Mutating a minibinder against a ChrR-like cupin

The target is a bacterial ChrR-like cupin domain-containing protein.

Target sequence: MTHEPNHPNGTDHLPWAEVSPGFSLKLLRGEADGDTRALLLRLEPGTLVPRHRHEGEVHALNLAGHRKLLDTGEVVGPGGYVYEPAGNEDSWMAVGDEPVVVFVTVRGAMETLGADGGVAERSTTAGIAEYYRGVLARHGAGR

Starting binder sequence: GYEAALKALKAVYKAGYLALMKEILERLERIENDPKIKSKKEKRRVKDEAKEEHLEVFQPLHDKFQAAKDAIEEANEAANQ

Backbone model:
Amino acid sequence: MTHEPNHPNGTDHLPWAEVSPGFSLKLLRGEADGDTRALLLRLEPGTLVPRHRHEGEVHALNLAGHRKLLDTGEVVGPGGYVYEPAGNEDSWMAVGDEPVVVFVTVRGAMETLGADGGVAERSTTAGIAEYYRGVLARHGAGR
Amino acid sequence: GYEAALKALKAVYKAGYLALMKEILERLERIENDPKIKSKKEKRRVKDEAKEEHLEVFQPLHDKFQAAKDAIEEANEAANQ
């Protein structure tokens, strides 16, 4: 288990890693053994997160912009907190004219669901960590 | 310069992002309120299809924005070498 560093002066030194069109993340901490991770997410206006299911719980704190929870119609703005229990399904999108930034903690895999209910993609801490490691290497080498 | 070019690029693409956002939100509302779709399960399926279609049209807009942004950044890096 690797102890990742703290970021006491902020995260501007970390690259935003795009994982799908208009949707980027920063991996702040990942613990593969328990499949847990702390992330910053950034979504450009109009970026939509399709229906997905979380194996474990999610805690989300909106830092900037507004996101709409498409199942309930609730709009979450800066300072807004959302909890998702294990097994929760959700879909949401960035609304308004400014990017959304959300701090999230996630336990367990996230499965993106197709319209037929089948699993189209599965995301884990180990997978995100490997992807982000490559982004960090390219960021340092390309600068 | 670089800052002005990047700002102008973001402004050009912002309208496209907002237009696509408006379109999907209106479409999802129309599906939710469609009296011909009686089942909650069928409404969910039709809405999820609309979301997938939105992602398909959103991607090329974002790809064009990203390519233009990369070109501006490459030009800036070359100018500073």

Nothing here is measured in the lab: both the structures and the outcomes are computed predictions.

1. The first step makes R44W+L55W on helix 2 of the starting binder, our initial baseline. R44 lies against the target's similarly charged R51, while L55 rests on target L48 and P50. The variant comes out far behind in the prediction and is dropped. It has no reliable placement on the target. Two bulky indole rings may be too much to fit, though either mutation could be responsible.

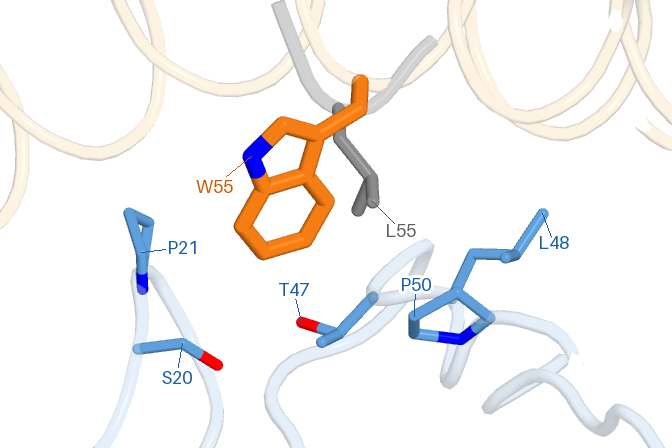
L55W beside target S20, P21, T47, L48 and P50, with the old side chain gray, the new one orange and target residues blue. In every panel, a dashed line is a polar contact in that particular model; only those that persist from model to model count as bonds in the text.

2. Next is K14E+D48N+Q59I. K14, on helix 1, forms a salt bridge with target D97. On helix 2, D48 forms another with target R51, and Q59 touches target P21. The prediction puts this trio far behind, so the baseline stays. No convincing complex emerges, plausibly because one salt bridge loses its charge and the other becomes a repulsion.

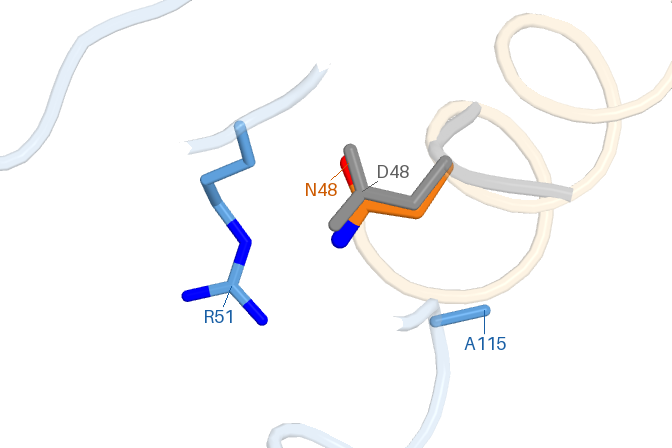
D48N, overlaid on the baseline's pose, with target R51 and A115.

3. In Y17R+A19K+A68V, only Y17, on helix 1, starts within reach of the target, grazing its P45 and G46. This design comes out ahead and becomes the baseline. R17 makes a salt bridge with target E44 and a hydrogen bond to the backbone of target P45. K19 and V68 make no lasting contact, so the long, positive arginine is the likeliest contributor, although it is not tested alone.

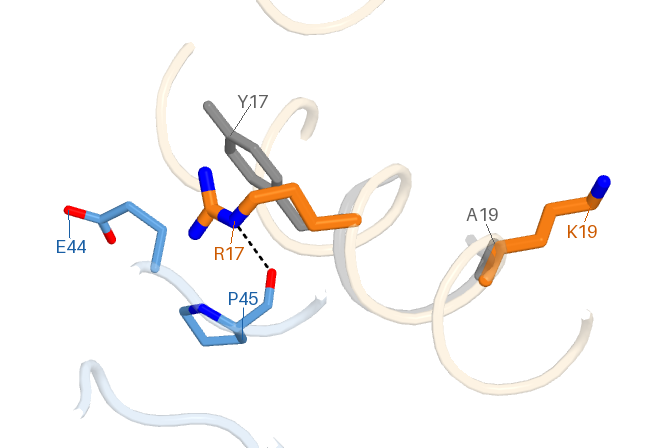
Y17R and A19K, with target E44 and P45.

4. E49R+E52N replaces two helix 2 glutamates: E49 touches target A115, and E52 hydrogen-bonds to its backbone. The result is about level with the baseline, and neither mutation is kept. R49 has no stable partner and N52 only brushes target P50 and A115, suggesting that the original contacts add little.

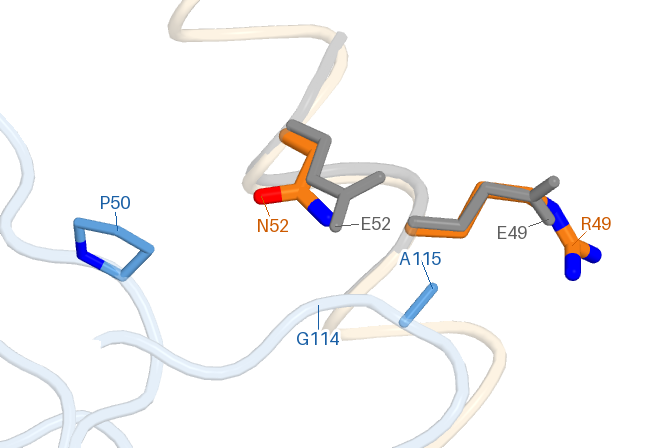
E52N and E49R near target P50, G114 and A115.

5. Farther along helix 2 comes H54S+F58N+H62Y. H54 touches target L48 and hydrogen-bonds to the backbone of target G46, F58 covers target P21, G46 and T47, and H62 hydrogen-bonds to target E18. The variant falls behind and is set aside. Y62 preserves the bond to E18, but S54 and N58 hardly reach the target, so lost ring packing is the probable cost.

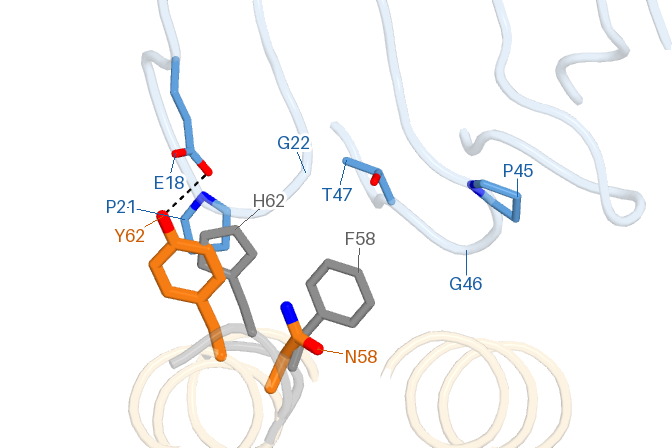
H62Y and F58N, with target E18, P21, G22, P45, G46 and T47.

6. K51Q changes a helix 2 lysine that touches target L48 and L70 and hydrogen-bonds to target S91. The prediction is roughly a tie, so K51 stays. Glutamine keeps the S91 bond and adds one to the backbone of target R51. Some helix 1 packing is lost, which may offset that gain.

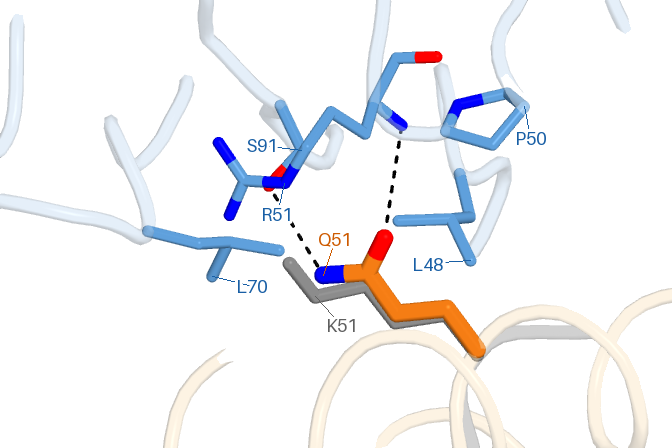
K51Q among target L48, P50, R51, L70 and S91.

7. L25R+E52I+F58W spans both helices. L25 leans on target M93, E52 bonds to the backbone of target A115, and F58 lies over the patch around target P21. This combination lands far behind and is discarded. With no dependable pose, the cause is uncertain, but pressing a charged arginine against a greasy methionine is one candidate.

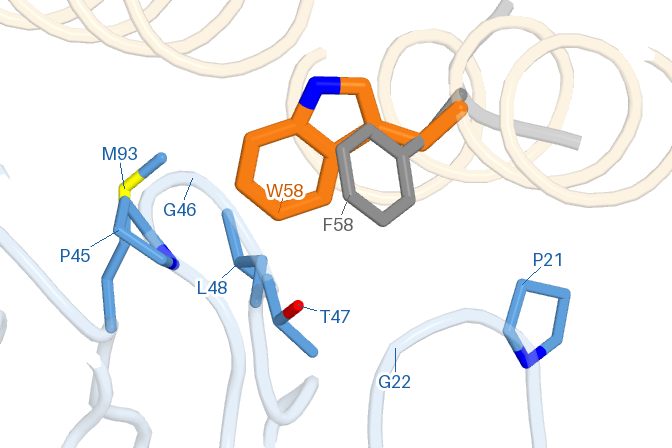
F58W, overlaid on the baseline's pose, with target P21, G22, P45, G46, T47, L48 and M93.

8. M21A shortens a helix 1 side chain that meets target G46, M93 and V95. It comes out ahead in the prediction and joins the baseline. Alanine still reaches G46 and M93, while binder L18 shifts from target D97 to P45 and binder I24 gains target L48. A smaller side chain probably lets the helix settle more comfortably against this surface.

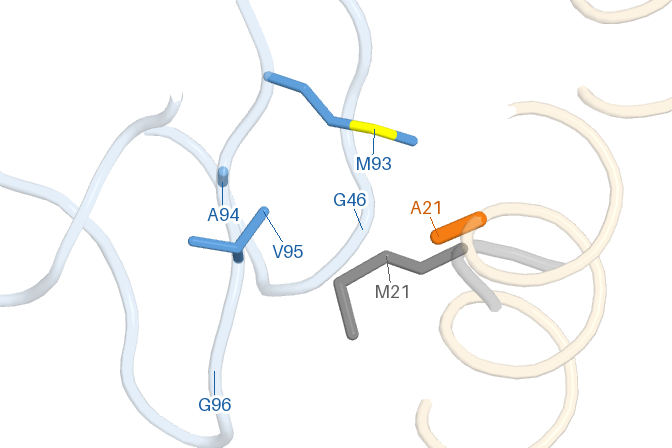
M21A facing target G46, M93, A94, V95 and G96.

9. Now comes I24L+K51Q. I24, on helix 1, touches target L48 and M93, while K51 bonds to target S91 and sits near the positive target R51. The pair finishes ahead, and both are carried forward. L24 keeps only the L48 contact. Q51 retains the S91 bond, removes the charge repulsion and bonds to the backbone of target R51. Since K51Q alone ties in step 6, the gain may come from L24, or from glutamine in its new surroundings.

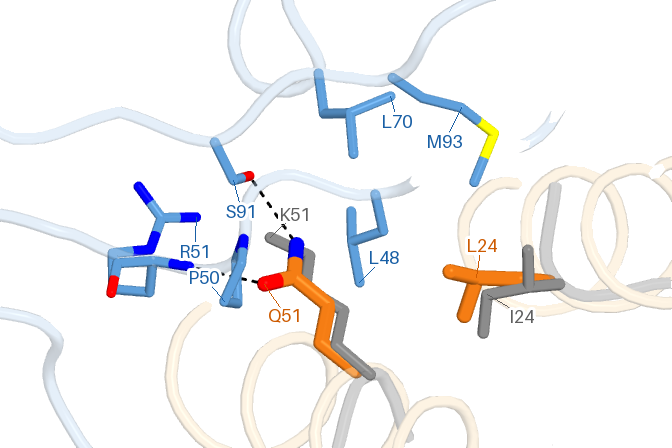
K51Q and I24L, with target L48, P50, R51, L70, S91 and M93.

10. A21L+Q51L puts a leucine on each helix. A21 sits against target G46 and M93, and Q51 hydrogen-bonds to target R51 and S91. The variant ends up far behind, leaving the baseline unchanged. Its position on the target is unresolved. Leucine cannot make glutamine's side-chain bonds and may crowd position 21, but this step cannot separate the two effects.

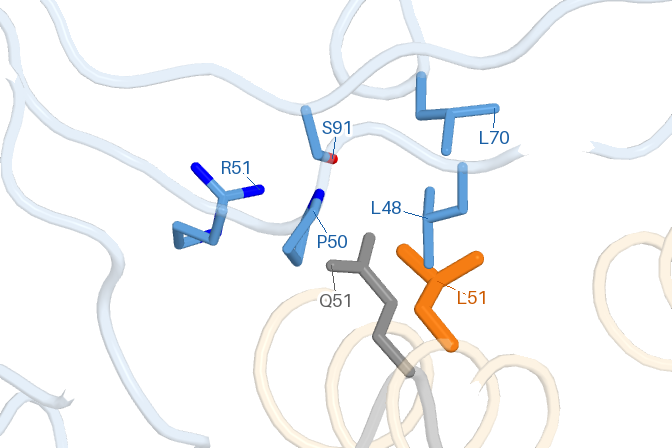
Q51L near target L48, P50, R51, L70 and S91.

11. K14R+R17E+F58W alters three contacts: K14 pairs with target D97, R17 meets target E44 and P45, and F58 touches target P21. In the prediction the design trails by a wide margin and is not kept. W58 reaches target G46 and T47 as well, but R14 loses the salt bridge and E17 merely skims P45. A negative charge probably suits this acidic neighborhood poorly.

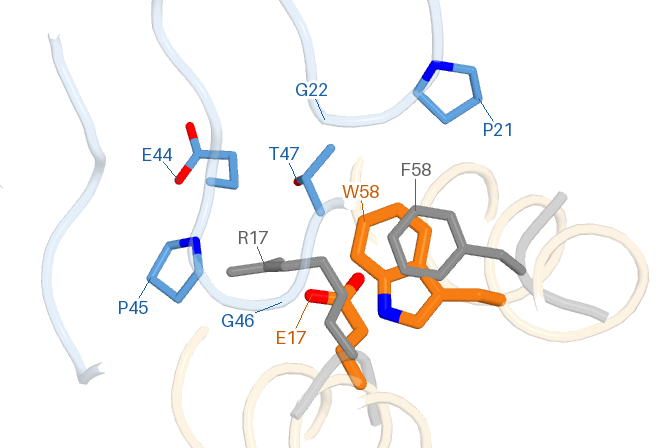
F58W and R17E, with target P21, G22, E44, P45, G46 and T47.

12. The next step is L24P+R45M+D48T. L24 rests on target L48, R45 on helix 2 grazes target A115, and D48 pairs with target R51. It comes out far behind and is dropped. M45 touches A115 and T48 hydrogen-bonds to R51, but that salt bridge is gone and P24 loses contact. Proline may also distort helix 1, since it cannot donate a backbone hydrogen bond.

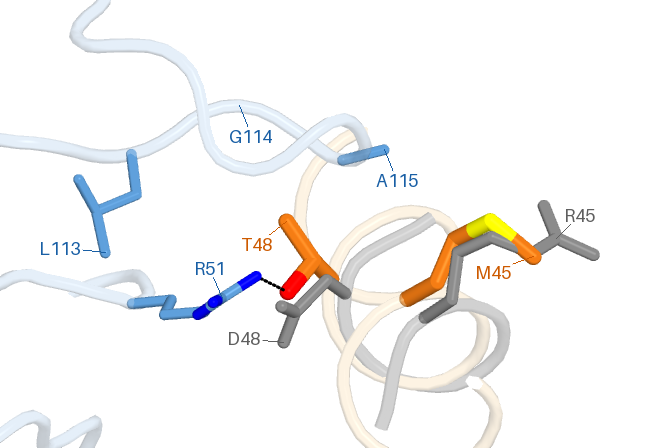
D48T and R45M beside target R51, L113, G114 and A115.

13. V12S+L18I stays on helix 1, where V12 has no regular partner and L18 touches target P45. The variant runs about even with the baseline, which is retained. S12 remains off the interface and I18 still meets P45, as might be expected from swapping similar hydrophobic side chains.

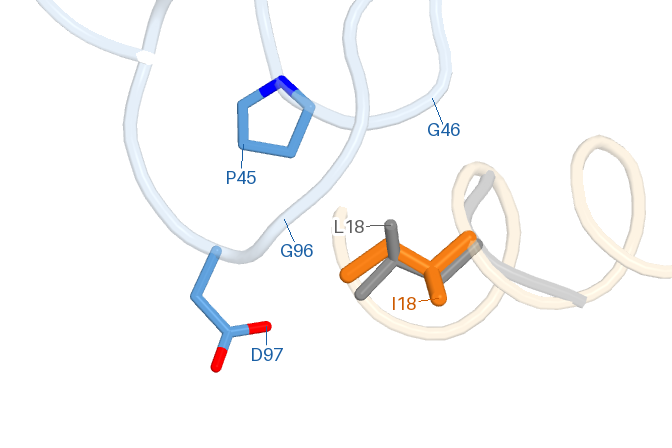
L18I near target P45, G46, G96 and D97.

14. Q59R+P60A changes neighbors on helix 2. Q59 just brushes target P21, and P60 makes no consistent contact. The prediction shows little difference, and neither is adopted. Neither new residue engages the target. Binder F58 gains target T47 while binder H62 loses its bond to target E18, perhaps an even trade.

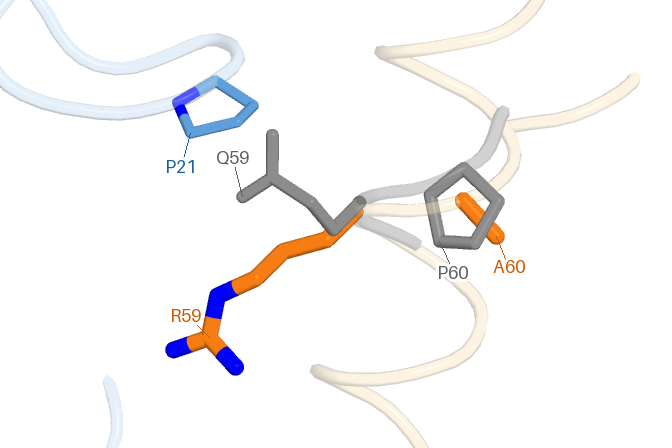
Q59R and P60A, with target P21.

15. L18I+A21M+E26A lies entirely on helix 1. L18 touches target P45, A21 meets target G46 and M93, and E26 is off the interface. This one comes out behind, so the baseline holds. M21 reaches target V95 again, but I18 makes only glancing contact and binder K14 slips off P45. Given steps 8 and 13, methionine's bulk is the likeliest cause.

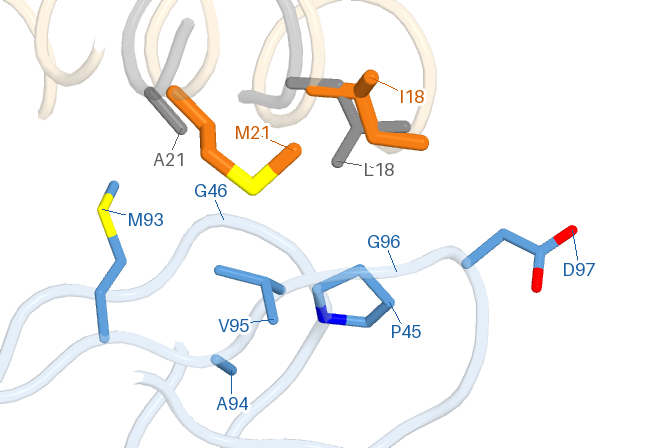
A21M and L18I facing target P45, G46, M93, A94, V95, G96 and D97.

16. E3K reverses a charge near the start of helix 1, where E3 has no persistent target contact. The outcome is essentially level, and E3 stays. Lysine finds no partner either, presumably because the site is too distant.

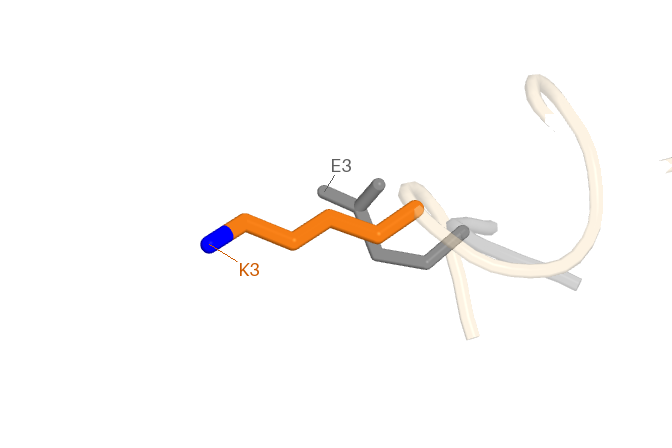
E3K, with no target residue near enough to draw.

17. R17Y+L24I+Q51K restores three starting residues. R17 contacts target E44 and P45, L24 touches target L48, and Q51 bonds to target R51 and S91. The prediction places the variant far behind, and it is discarded. Y17 and K51 lack the hydrogen bonds to the target backbone, and I24 moves to target M93. This supports the value of R17, L24 and Q51 as a group without singling one out.

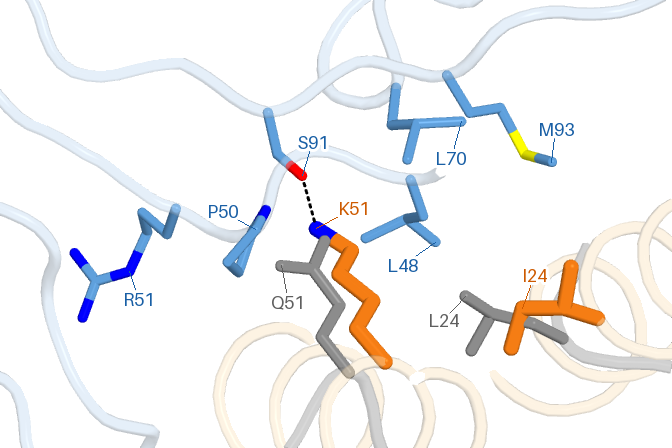
Q51K and L24I among target L48, P50, R51, L70, S91 and M93.

18. In L18Y+A21Y+D48V, L18 starts against target P45, A21 against target G46 and M93, and D48 paired with target R51. The design comes out far behind and is not kept. Y18 hydrogen-bonds to target G96 and D97, and Y21 reaches target V95, but V48 cannot form the salt bridge and binder K14 loses its bond to D97's backbone. The new contacts apparently fail to repay those losses.

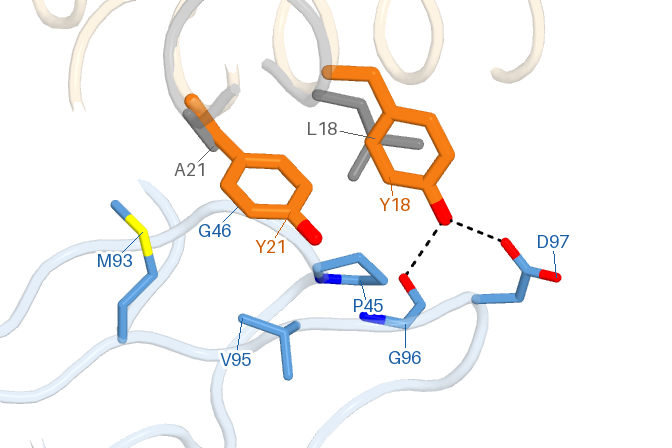
A21Y and L18Y, with target P45, G46, M93, V95, G96 and D97.

The best design overall is the baseline from step 9, carrying Y17R+A19K+M21A+I24L+K51Q+A68V. It comes out far ahead of the start, with a confidently predicted interface.

Final binder sequence: GYEAALKALKAVYKAGRLKLAKELLERLERIENDPKIKSKKEKRRVKDEAQEEHLEVFQPLHDKFQAVKDAIEEANEAANQ

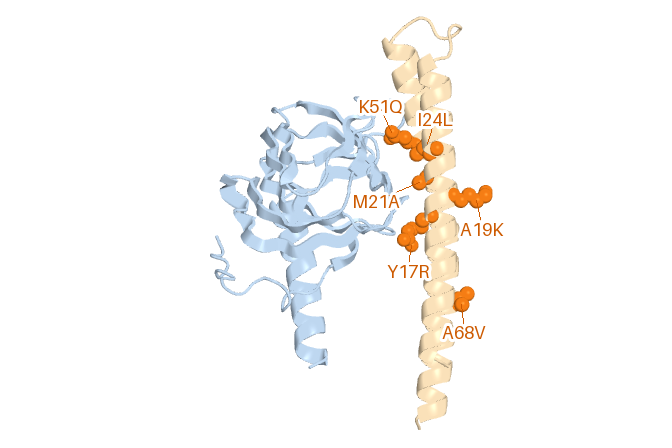
The whole final complex, with the target pale blue, the binder pale orange and side chains that differ from the start as orange spheres.

On helix 1, the predictions favor positive side chains facing the target's acidic loop residues: K14 at target D97, and R17 at target E44 and the P45 backbone. They also favor a small residue at binder position 21, where alanine is the only gain shown by a single mutation. Around it, binder leucines 18, 24 and 25 cover target P45, L48 and M93, respectively.

On helix 2, the favored design pairs an acidic D48 with target R51 and uses a neutral, polar Q51 to reach that residue's backbone and target S91. Binder R44 forms salt bridges with target D71 and E89. The binder's H54, L55 and F58 supply rings and hydrophobic surface over target L48, P50 and P21, and its H62 bonds to target E18.

The predictions argue against bulk at binder position 21, acids at 14 or 17, losing the charge at 48, proline at 24, leucine at 51, and small polar residues at 54 and 58. Apart from the size preference at 21, these warnings rest on combined mutations, so each is a likely hazard rather than an isolated effect.